The target is bacterioferritin, with this sequence: MAHTEPLELDQKALDRARQNLGDGAVTPSSGPYTEAIVRLLNDALATELVCVLRYKRHHFTAKGLASPAVADEFMVHANAEAGHGDRLAERIVQLGGEPDFHPDKLLARSHADYDESLDLKAMIKANLIAERVAVESYRQMVHLIGDKDPTTRRLLEEILSDEEEHADELSDLLES

The starting minibinder has this sequence: MSLTKEDAREIMDGLLEAYNESNADKYKAILAKFGFTTEEDFYAFFVALLAAQDPEEFAEMVQEYARRK

Predicted complex (target, then binder):
Amino acid sequence: MAHTEPLELDQKALDRARQNLGDGAVTPSSGPYTEAIVRLLNDALATELVCVLRYKRHHFTAKGLASPAVADEFMVHANAEAGHGDRLAERIVQLGGEPDFHPDKLLARSHADYDESLDLKAMIKANLIAERVAVESYRQMVHLIGDKDPTTRRLLEEILSDEEEHADELSDLLES
Amino acid sequence: MSLTKEDAREIMDGLLEAYNESNADKYKAILAKFGFTTEEDFYAFFVALLAAQDPEEFAEMVQEYARRK
């Protein structure tokens, strides 16, 4: 049956990497998945930008309401989501893709849990729902990436950890 | 061309609501009300929404953009 292959580098792939400087960080072992990974990252980028704007809207409208500390937390989360967006956009460029910041595409993708009331508890609940969806999405992306792109996997794992923390914080706020 | 602070706040609130409602027509209509109809305009106001830390900062960004037009 099977043999155990030695742990050796692929010299043909190394030779090909020496030859194509125009591809930058994308080398032969990046494999056929780069385009699909860029699409996943652009989906994640759009989600992050939606989250930035949802948190900002809640921050701006919550300032005249019951809890200034919670309103400030919404802006802290908005800035965290903006940071995730920057990191995703940077990775997309490294992979030879184009980050998609077009507002019309983000508007078409937005599925905000609309809440016409300025009720702070409703805002916390809407943000928690969005954070839980983000956690599940990033968890699935980490699994889909697997071993295909270790750098992207690590980035997504870091963002996943942040989103889990956000969900936990919002869950605590909702219970208080 | 100039925007008042009051105009800038109306724009900000309307764009955030259009975004919350997934309403591209509302987004474009609010900007068109103040004379902004190009893709460059839509992008500039979107960038201001993402960058601003408060309504005054948003107003300053979009007032400067309008002045250059």
């Amino acid at each position: 049956m099977a043999h155990t292959e030695p742990l050796e580098l692929d010299q043909k792939a190394l030779d090909r990497a020496r030859q194509n400087l125009g591809d930058g960080a994308v080398t032969p072992s990046s494999g056929p998945y780069t385009e699909a990974i860029v699409r996943l990252l652009n989906d994640a980028l759009a989600t992050e930008l939606v989250c930035v704007l949802r948190y900002k809207r809640h921050h701006f409208t919550a300032k005249g309401l019951a809890s200034p500390a919670v309103a400030d937390e919404f802006m802290v989360h908005a800035n965290a989501e903006a940071g995730h967006g920057d990191r995703l956009a940077e990775r997309i460029v490294q992979l030879g893709g184009e980050p998609d910041f077009h507002p019309d595409k983000l508007l078409a993708r937005s599925h905000a849990d609309y809440d016409e009331s300025l009720d702070l508890k409703a805002m916390i609940k809407a943000n928690l729902i969005a954070e839980r969806v983000a956690v599940e999405s990033y968890r699935q992306m980490v699994h889909l990436i697997g071993d295909k792109d270790p750098t992207t996997r690590r980035l997504l794992e870091e963002i996943l950890s942040d989103e889990e923390e956000h969900a936990d914080e919002l869950s605590d706020l909702l219970e208080s | 061309m100039s925007l008042t602070k009051e105009d800038a706040r109306e724009i900000m609130d309307g764009l955030l609501e259009a975004y919350n409602e997934s309403n591209a027509d509302k987004y474009k209509a609010i900007l068109a009300k103040f004379g902004f109809t190009t893709e460059e305009d839509f992008y500039a106001f979107f960038v201001a929404l993402l960058a601003a830390q408060d309504p005054e900062e948003f107003a300053e960004m979009v007032q400067e953009y309008a002045r250059r037009k």

Every structure and binding effect described here comes from computational prediction, and none has been measured.

We begin with p.Phe42Ile, in the binder's third helix, where phenylalanine only grazes the target's Pro103. The variant is expected to bind about as well as the starting design, which remains our parent, the best design so far. Isoleucine rests more fully against Pro103, but that extra nonpolar contact seems to add little.

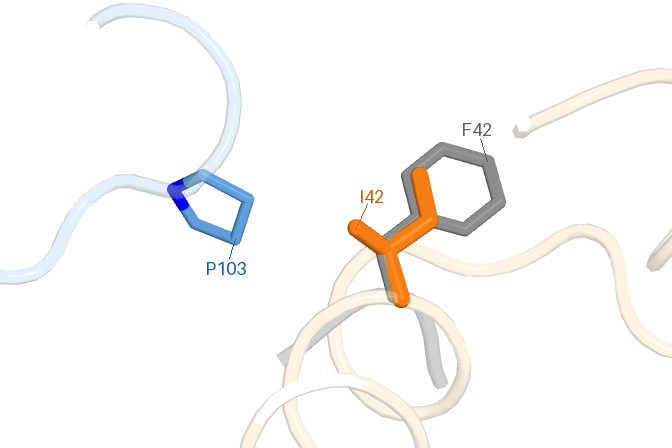
The p.Phe42Ile site beside target Pro103, with the old side chain gray, the new one orange and the target residue blue. Dashes in these pictures mark polar contacts in a single prediction; some don't hold up in repeat predictions, and the text doesn't count them.

Our next step is p.Ala18Leu, at an alanine in the first helix that lightly brushes target Leu107. We expect a weaker binder, and the parent stays. The variant has no reliable bound arrangement to inspect, so we can only suggest that leucine is too bulky for this spot.

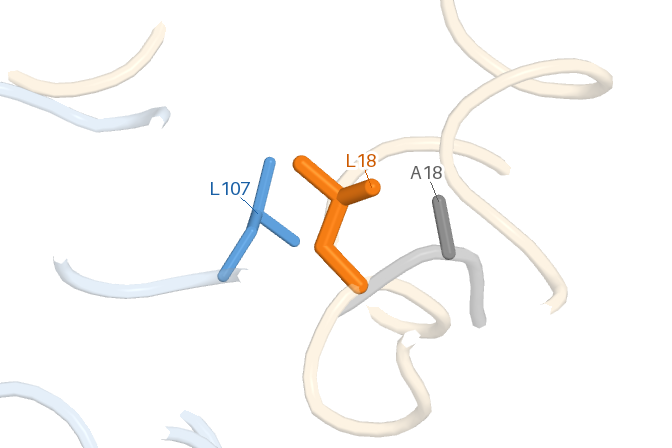
The p.Ala18Leu variant laid onto the parent's pose, near target Leu107.

Now take p.Asp54Met, in the loop before the binder's fourth helix. The aspartate makes only glancing contact with target Phe60. This variant is expected to be a much weaker binder, and its placement is uncertain. So slight a contact doesn't explain the loss, though aspartate often helps a loop hold its shape.

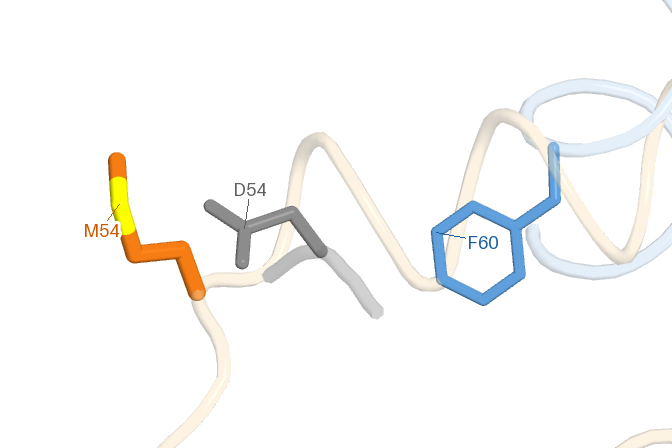
Target Phe60 and p.Asp54Met, overlaid on the parent's pose.

In the loop after the first helix, p.Asn23Trp replaces an asparagine that just reaches target Leu107. A far weaker binder is expected, with no dependable model of the complex. Perhaps this short turn cannot accommodate a large indole ring in place of a small amide.

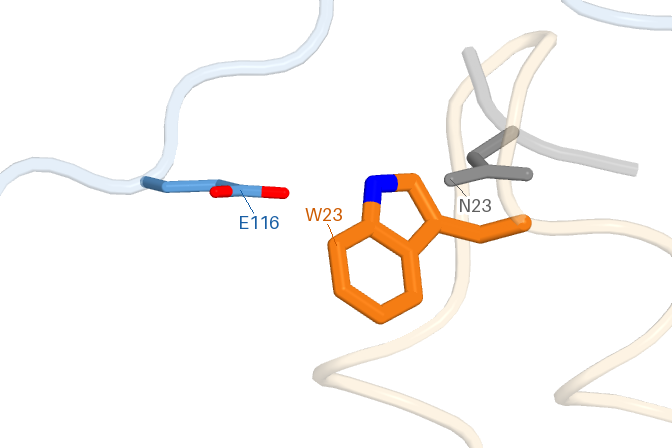
A close view of p.Asn23Trp with target Glu116.

With p.Leu16Phe we come to a first-helix leucine that lies against the target's Leu53, Arg57 and Phe60. Expected binding is essentially unchanged, so we keep the parent. Phenylalanine holds those contacts, reaches target Lys56 and makes a backbone hydrogen bond to target Tyr114. Meanwhile, binder Glu17 loses its salt bridge to Arg57, and the gains and losses may simply cancel.

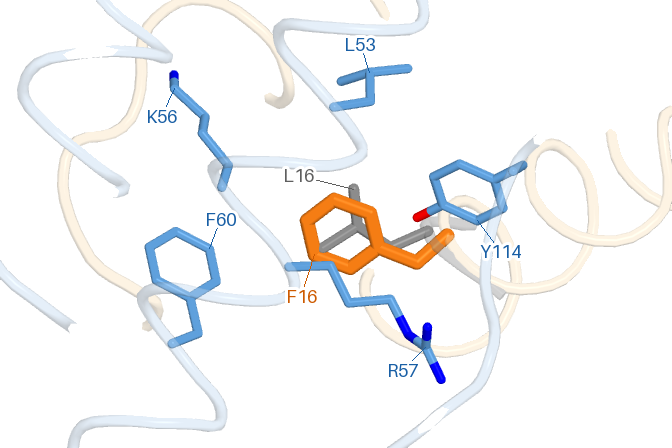
The p.Leu16Phe site among target Leu53, Lys56, Arg57, Phe60 and Tyr114.

One helical turn earlier, p.Met12Tyr changes a methionine that leans on target Phe60. Here we expect a much weaker binder. No trustworthy placement emerges, but a plausible reading is that flexible methionine molds itself to the target's ring in a way that rigid tyrosine cannot.

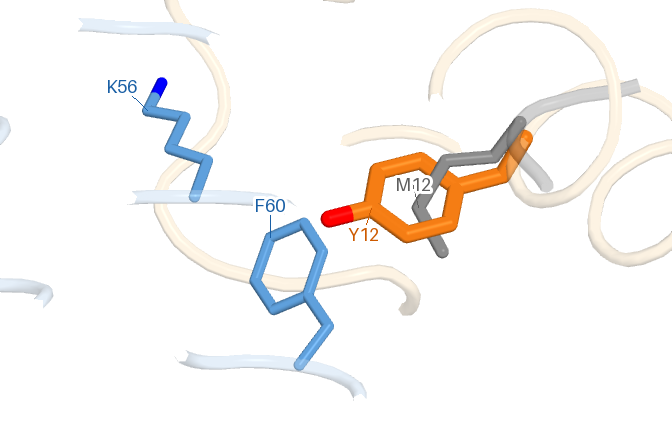
The p.Met12Tyr variant superimposed on the parent's pose, with target Lys56 and Phe60.

Back at binder position 16, p.Leu16Val alters the leucine covering target Leu53, Arg57 and Phe60. The result is expected to be a far weaker binder, and its contacts can't be assigned with confidence. Valine is still hydrophobic, but it is shorter and branches next to the backbone, so it probably lacks the reach that leucine and phenylalanine share.

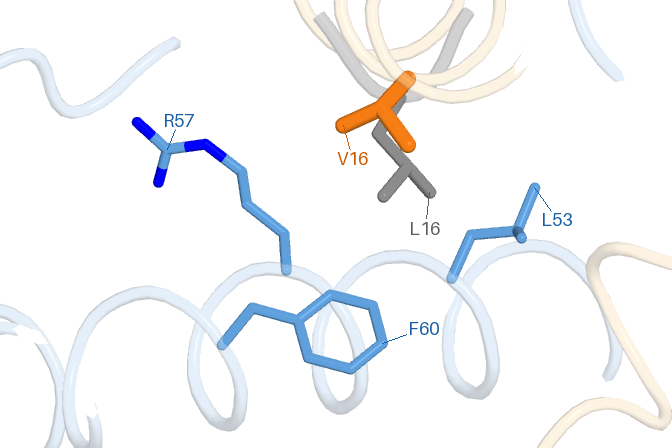
Target Leu53, Arg57 and Phe60 around p.Leu16Val.

Consider p.Gln53Met, in the loop after the third helix, where the binder's glutamine forms a hydrogen bond with target Asn79. This one is expected to be a much weaker binder, with no settled position on the target. Methionine has a similar length but no amide. Losing the bond might matter, though so might putting a nonpolar side chain in this loop.

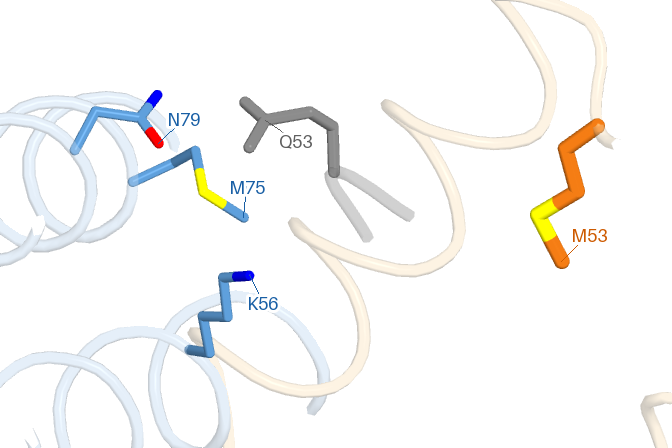
The p.Gln53Met variant placed on the parent's pose, beside target Lys56, Met75 and Asn79.

The mutation p.Leu49Asp falls in the binder's third helix, at a leucine whose backbone hydrogen-bonds to target Lys56. Our expectation is a far weaker binder, and the complex cannot be modelled reliably. An acid near a lysine may sound attractive, but the existing bond belongs to the main chain. Aspartate likely disturbs the helix or brings charge too near the target's nonpolar Leu53.

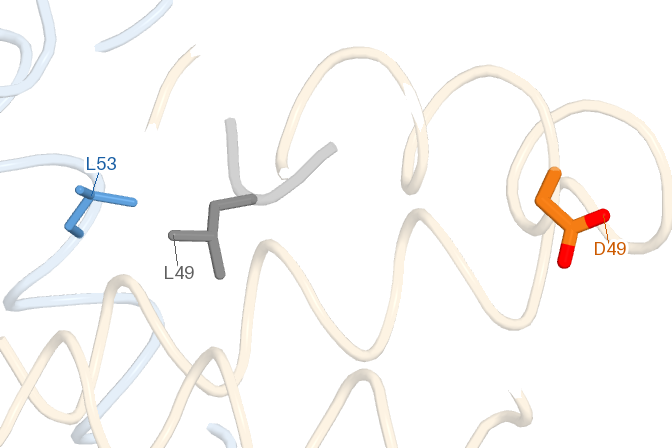
Target Leu53 with p.Leu49Asp, shown in the parent's pose.

Next comes p.Tyr19Val, in the first helix. The tyrosine sits against target Leu53, Leu106 and Leu107, with a backbone hydrogen bond to target Ser110. This variant is expected to be a stronger binder, and it becomes the parent. Valine nestles among target Val50, Leu53 and Leu107, and binder Leu49 now meets that same Leu53. The binder gives up the salt bridge from Glu17 to target Arg57 and the hydrogen bond from Gln53 to target Asn79. A compact side chain apparently lets the nonpolar surfaces fit well enough to outweigh both losses.

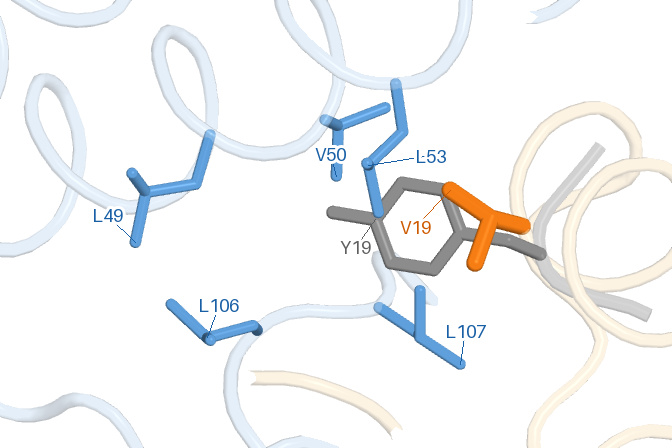
The p.Tyr19Val site with target Leu49, Val50, Leu53, Leu106 and Leu107.

On this new parent, p.Leu16Pro replaces the leucine that still contacts target Leu53, Arg57 and Phe60. A much weaker binder is expected, and no convincing complex appears. Proline lacks the backbone hydrogen that a helix uses for bonding, so it probably distorts the first helix as well as removing leucine's contacts.

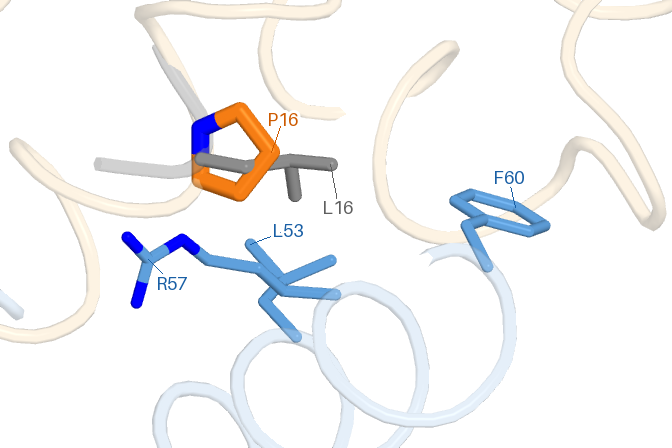
The p.Leu16Pro variant overlaid on the parent's pose, facing target Leu53, Arg57 and Phe60.

Further along that helix is p.Asn20Thr. In the current parent, the asparagine hydrogen-bonds to target Glu116. We expect a much stronger binder, and the mutation is carried forward alongside Val19. Threonine only skims target Arg54, Arg57 and Ala112, so the contacts don't account for a gain this large. Its compact shape may simply help the surrounding surfaces settle together.

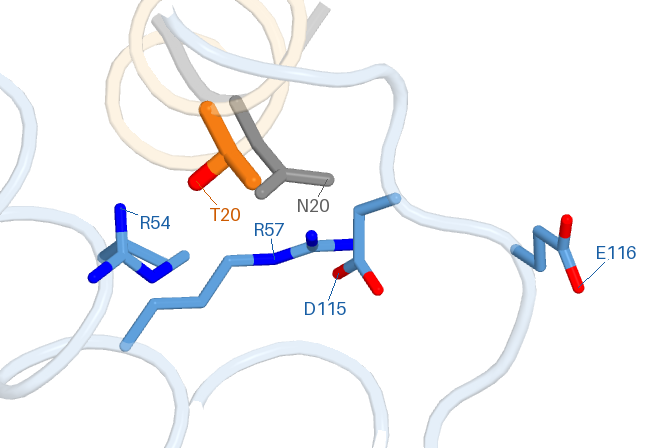
A close view of p.Asn20Thr with target Arg54, Arg57, Asp115 and Glu116.

The step p.Glu17Asp shortens a first-helix glutamate that lies along target Arg57, while keeping its charge. It is expected to give a far weaker binder. Yet aspartate forms a salt bridge with Arg57, and binder Thr20 gains contact with that arginine too. These contacts leave the loss unexplained, although aspartate's poorer fit to helices could contribute.

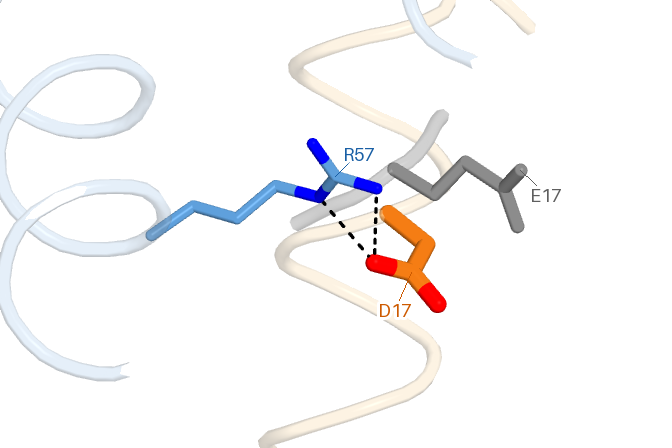
Target Arg57 beside p.Glu17Asp.

Just past the third helix, p.Ala52Glu changes a loop alanine whose backbone hydrogen-bonds to target Lys56. The expectation is a much weaker binder, whose position on the target is unresolved. Possibly a longer, charged side chain upsets the loop geometry that presents the backbone to the lysine.

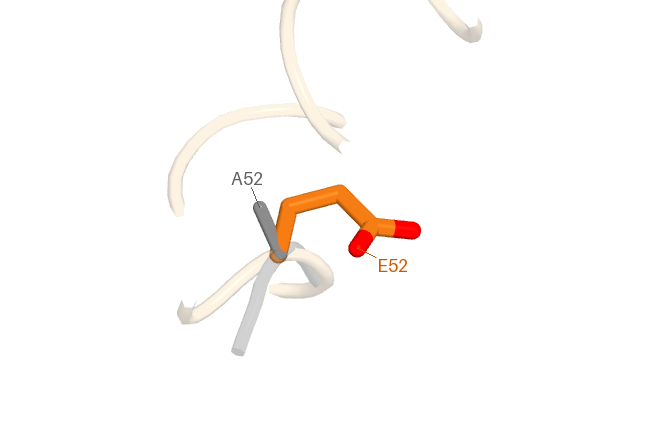
The p.Ala52Glu site, with no target residue near enough to be drawn.

With p.Leu16Glu, an acid takes the place of the first-helix leucine spanning target Leu53, Arg57 and Phe60. This variant is expected to be a far weaker binder, and it yields no clear bound structure. Glutamate could in principle pair with the arginine, but burying its charge against the leucine and phenylalanine presumably costs more.

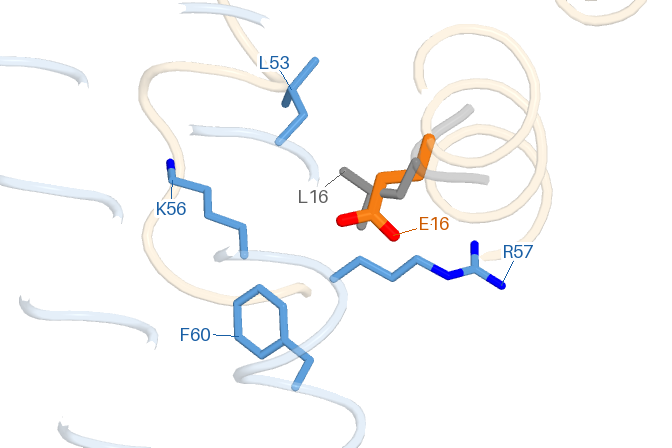
The p.Leu16Glu site among target Leu53, Lys56, Arg57 and Phe60.

We return to binder position 20 for p.Thr20Tyr, where threonine lightly touches target Arg54, Arg57 and Ala112. Compared with the parent, a much weaker binder is expected. Tyrosine presses against target Arg54, Arg57 and Tyr114, while binder Glu17 loses its contact with Arg57. The ring seems to make its own contacts at the expense of the fit around it.

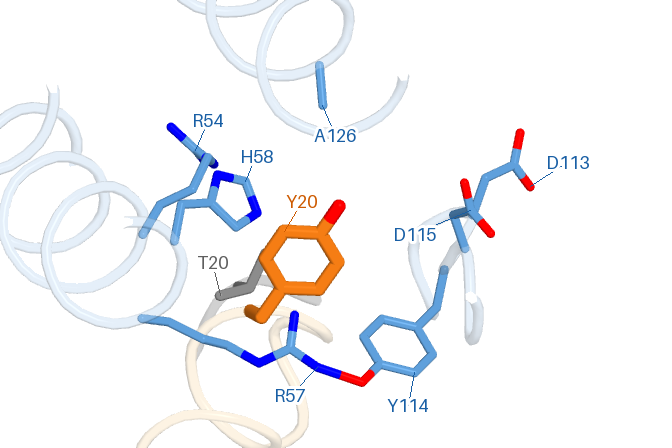
The p.Thr20Tyr site with nearby target residues, including Arg54, Arg57, His58 and Tyr114.

In the second helix, p.Ala24Arg replaces an alanine tucked against target Asp104 and Leu107. We expect a weaker binder, so alanine stays. Arginine keeps both contacts and adds a hydrogen bond between its backbone and that of Leu107, but forms no salt bridge with Asp104. Confining a long, charged side chain without pairing its charge may be the cost.

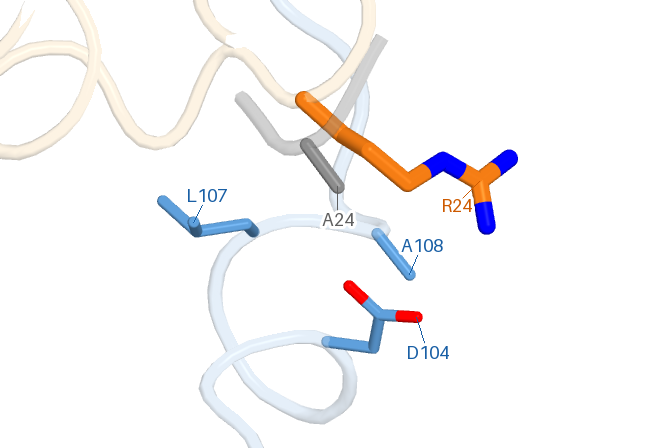
Target Asp104, Leu107 and Ala108 around p.Ala24Arg.

Now p.Phe42Arg revisits the third-helix phenylalanine that grazes target Pro103. This variant is expected to be a stronger binder, and we keep it. Arginine lies against target Asp104 and forms a salt bridge with it. Elsewhere, binder Glu17 regains its salt bridge to target Arg57, while target His102 picks up a backbone hydrogen bond from binder Glu39 and contact with binder Tyr43. Since isoleucine made little difference here in an earlier parent, charge pairing is the likely advantage.

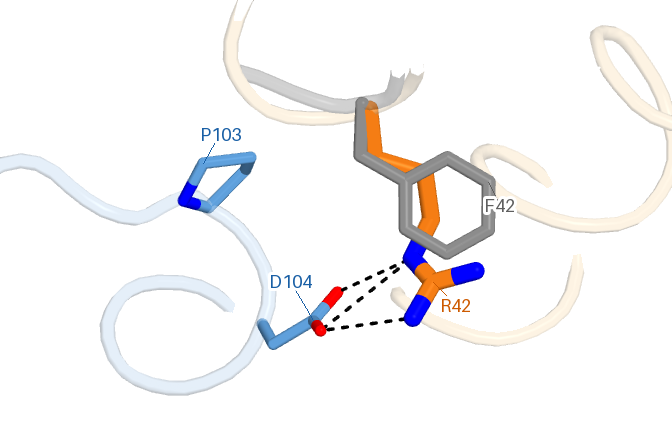
The p.Phe42Arg site beside target Pro103 and Asp104.

The best design overall carries p.Tyr19Val/p.Asn20Thr/p.Phe42Arg. Its interface is modelled with confidence, and it is expected to be a much stronger binder than the starting design.

Here is its sequence: MSLTKEDAREIMDGLLEAVTESNADKYKAILAKFGFTTEEDRYAFFVALLAAQDPEEFAEMVQEYARRK

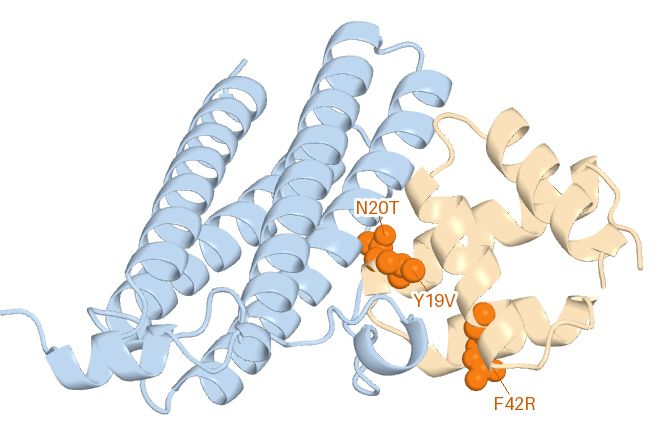
The whole final complex, with the target pale blue, the binder pale orange and the side chains that differ from the start as orange spheres.

So what does this target want? The predictions favor a closely fitted nonpolar center around its Leu53, extending to its Phe60 and Leu107. On the binder, that means flexible methionine at position 12, a hydrophobic residue with the reach of leucine or phenylalanine at 16, and compact valine at 19. The binder's Phe46, Leu49 and Leu50 complete this surface from the third helix, although of these only Leu49 was varied.

Around that center, the predictions favor well-placed charges, with binder Glu17 facing target Arg57 and binder Arg42 facing target Asp104. They also favor modest side chains at the binder's Ala18, Thr20, Asn23 and Ala24. Target Lys56 is held by the backbone of binder residues 49, 50 and 52, and the models prefer the binder's loop of Ala52, Gln53 and Asp54 left as it is.

What they disfavor in the binder is bulky rings at 12, 20 and 23, acids at 16, 49 and 52, a shorter acid at 17, and valine or proline at 16. An added contact or salt bridge is not enough to raise predicted affinity, which seems to depend on how well the side chain fits with everything around it.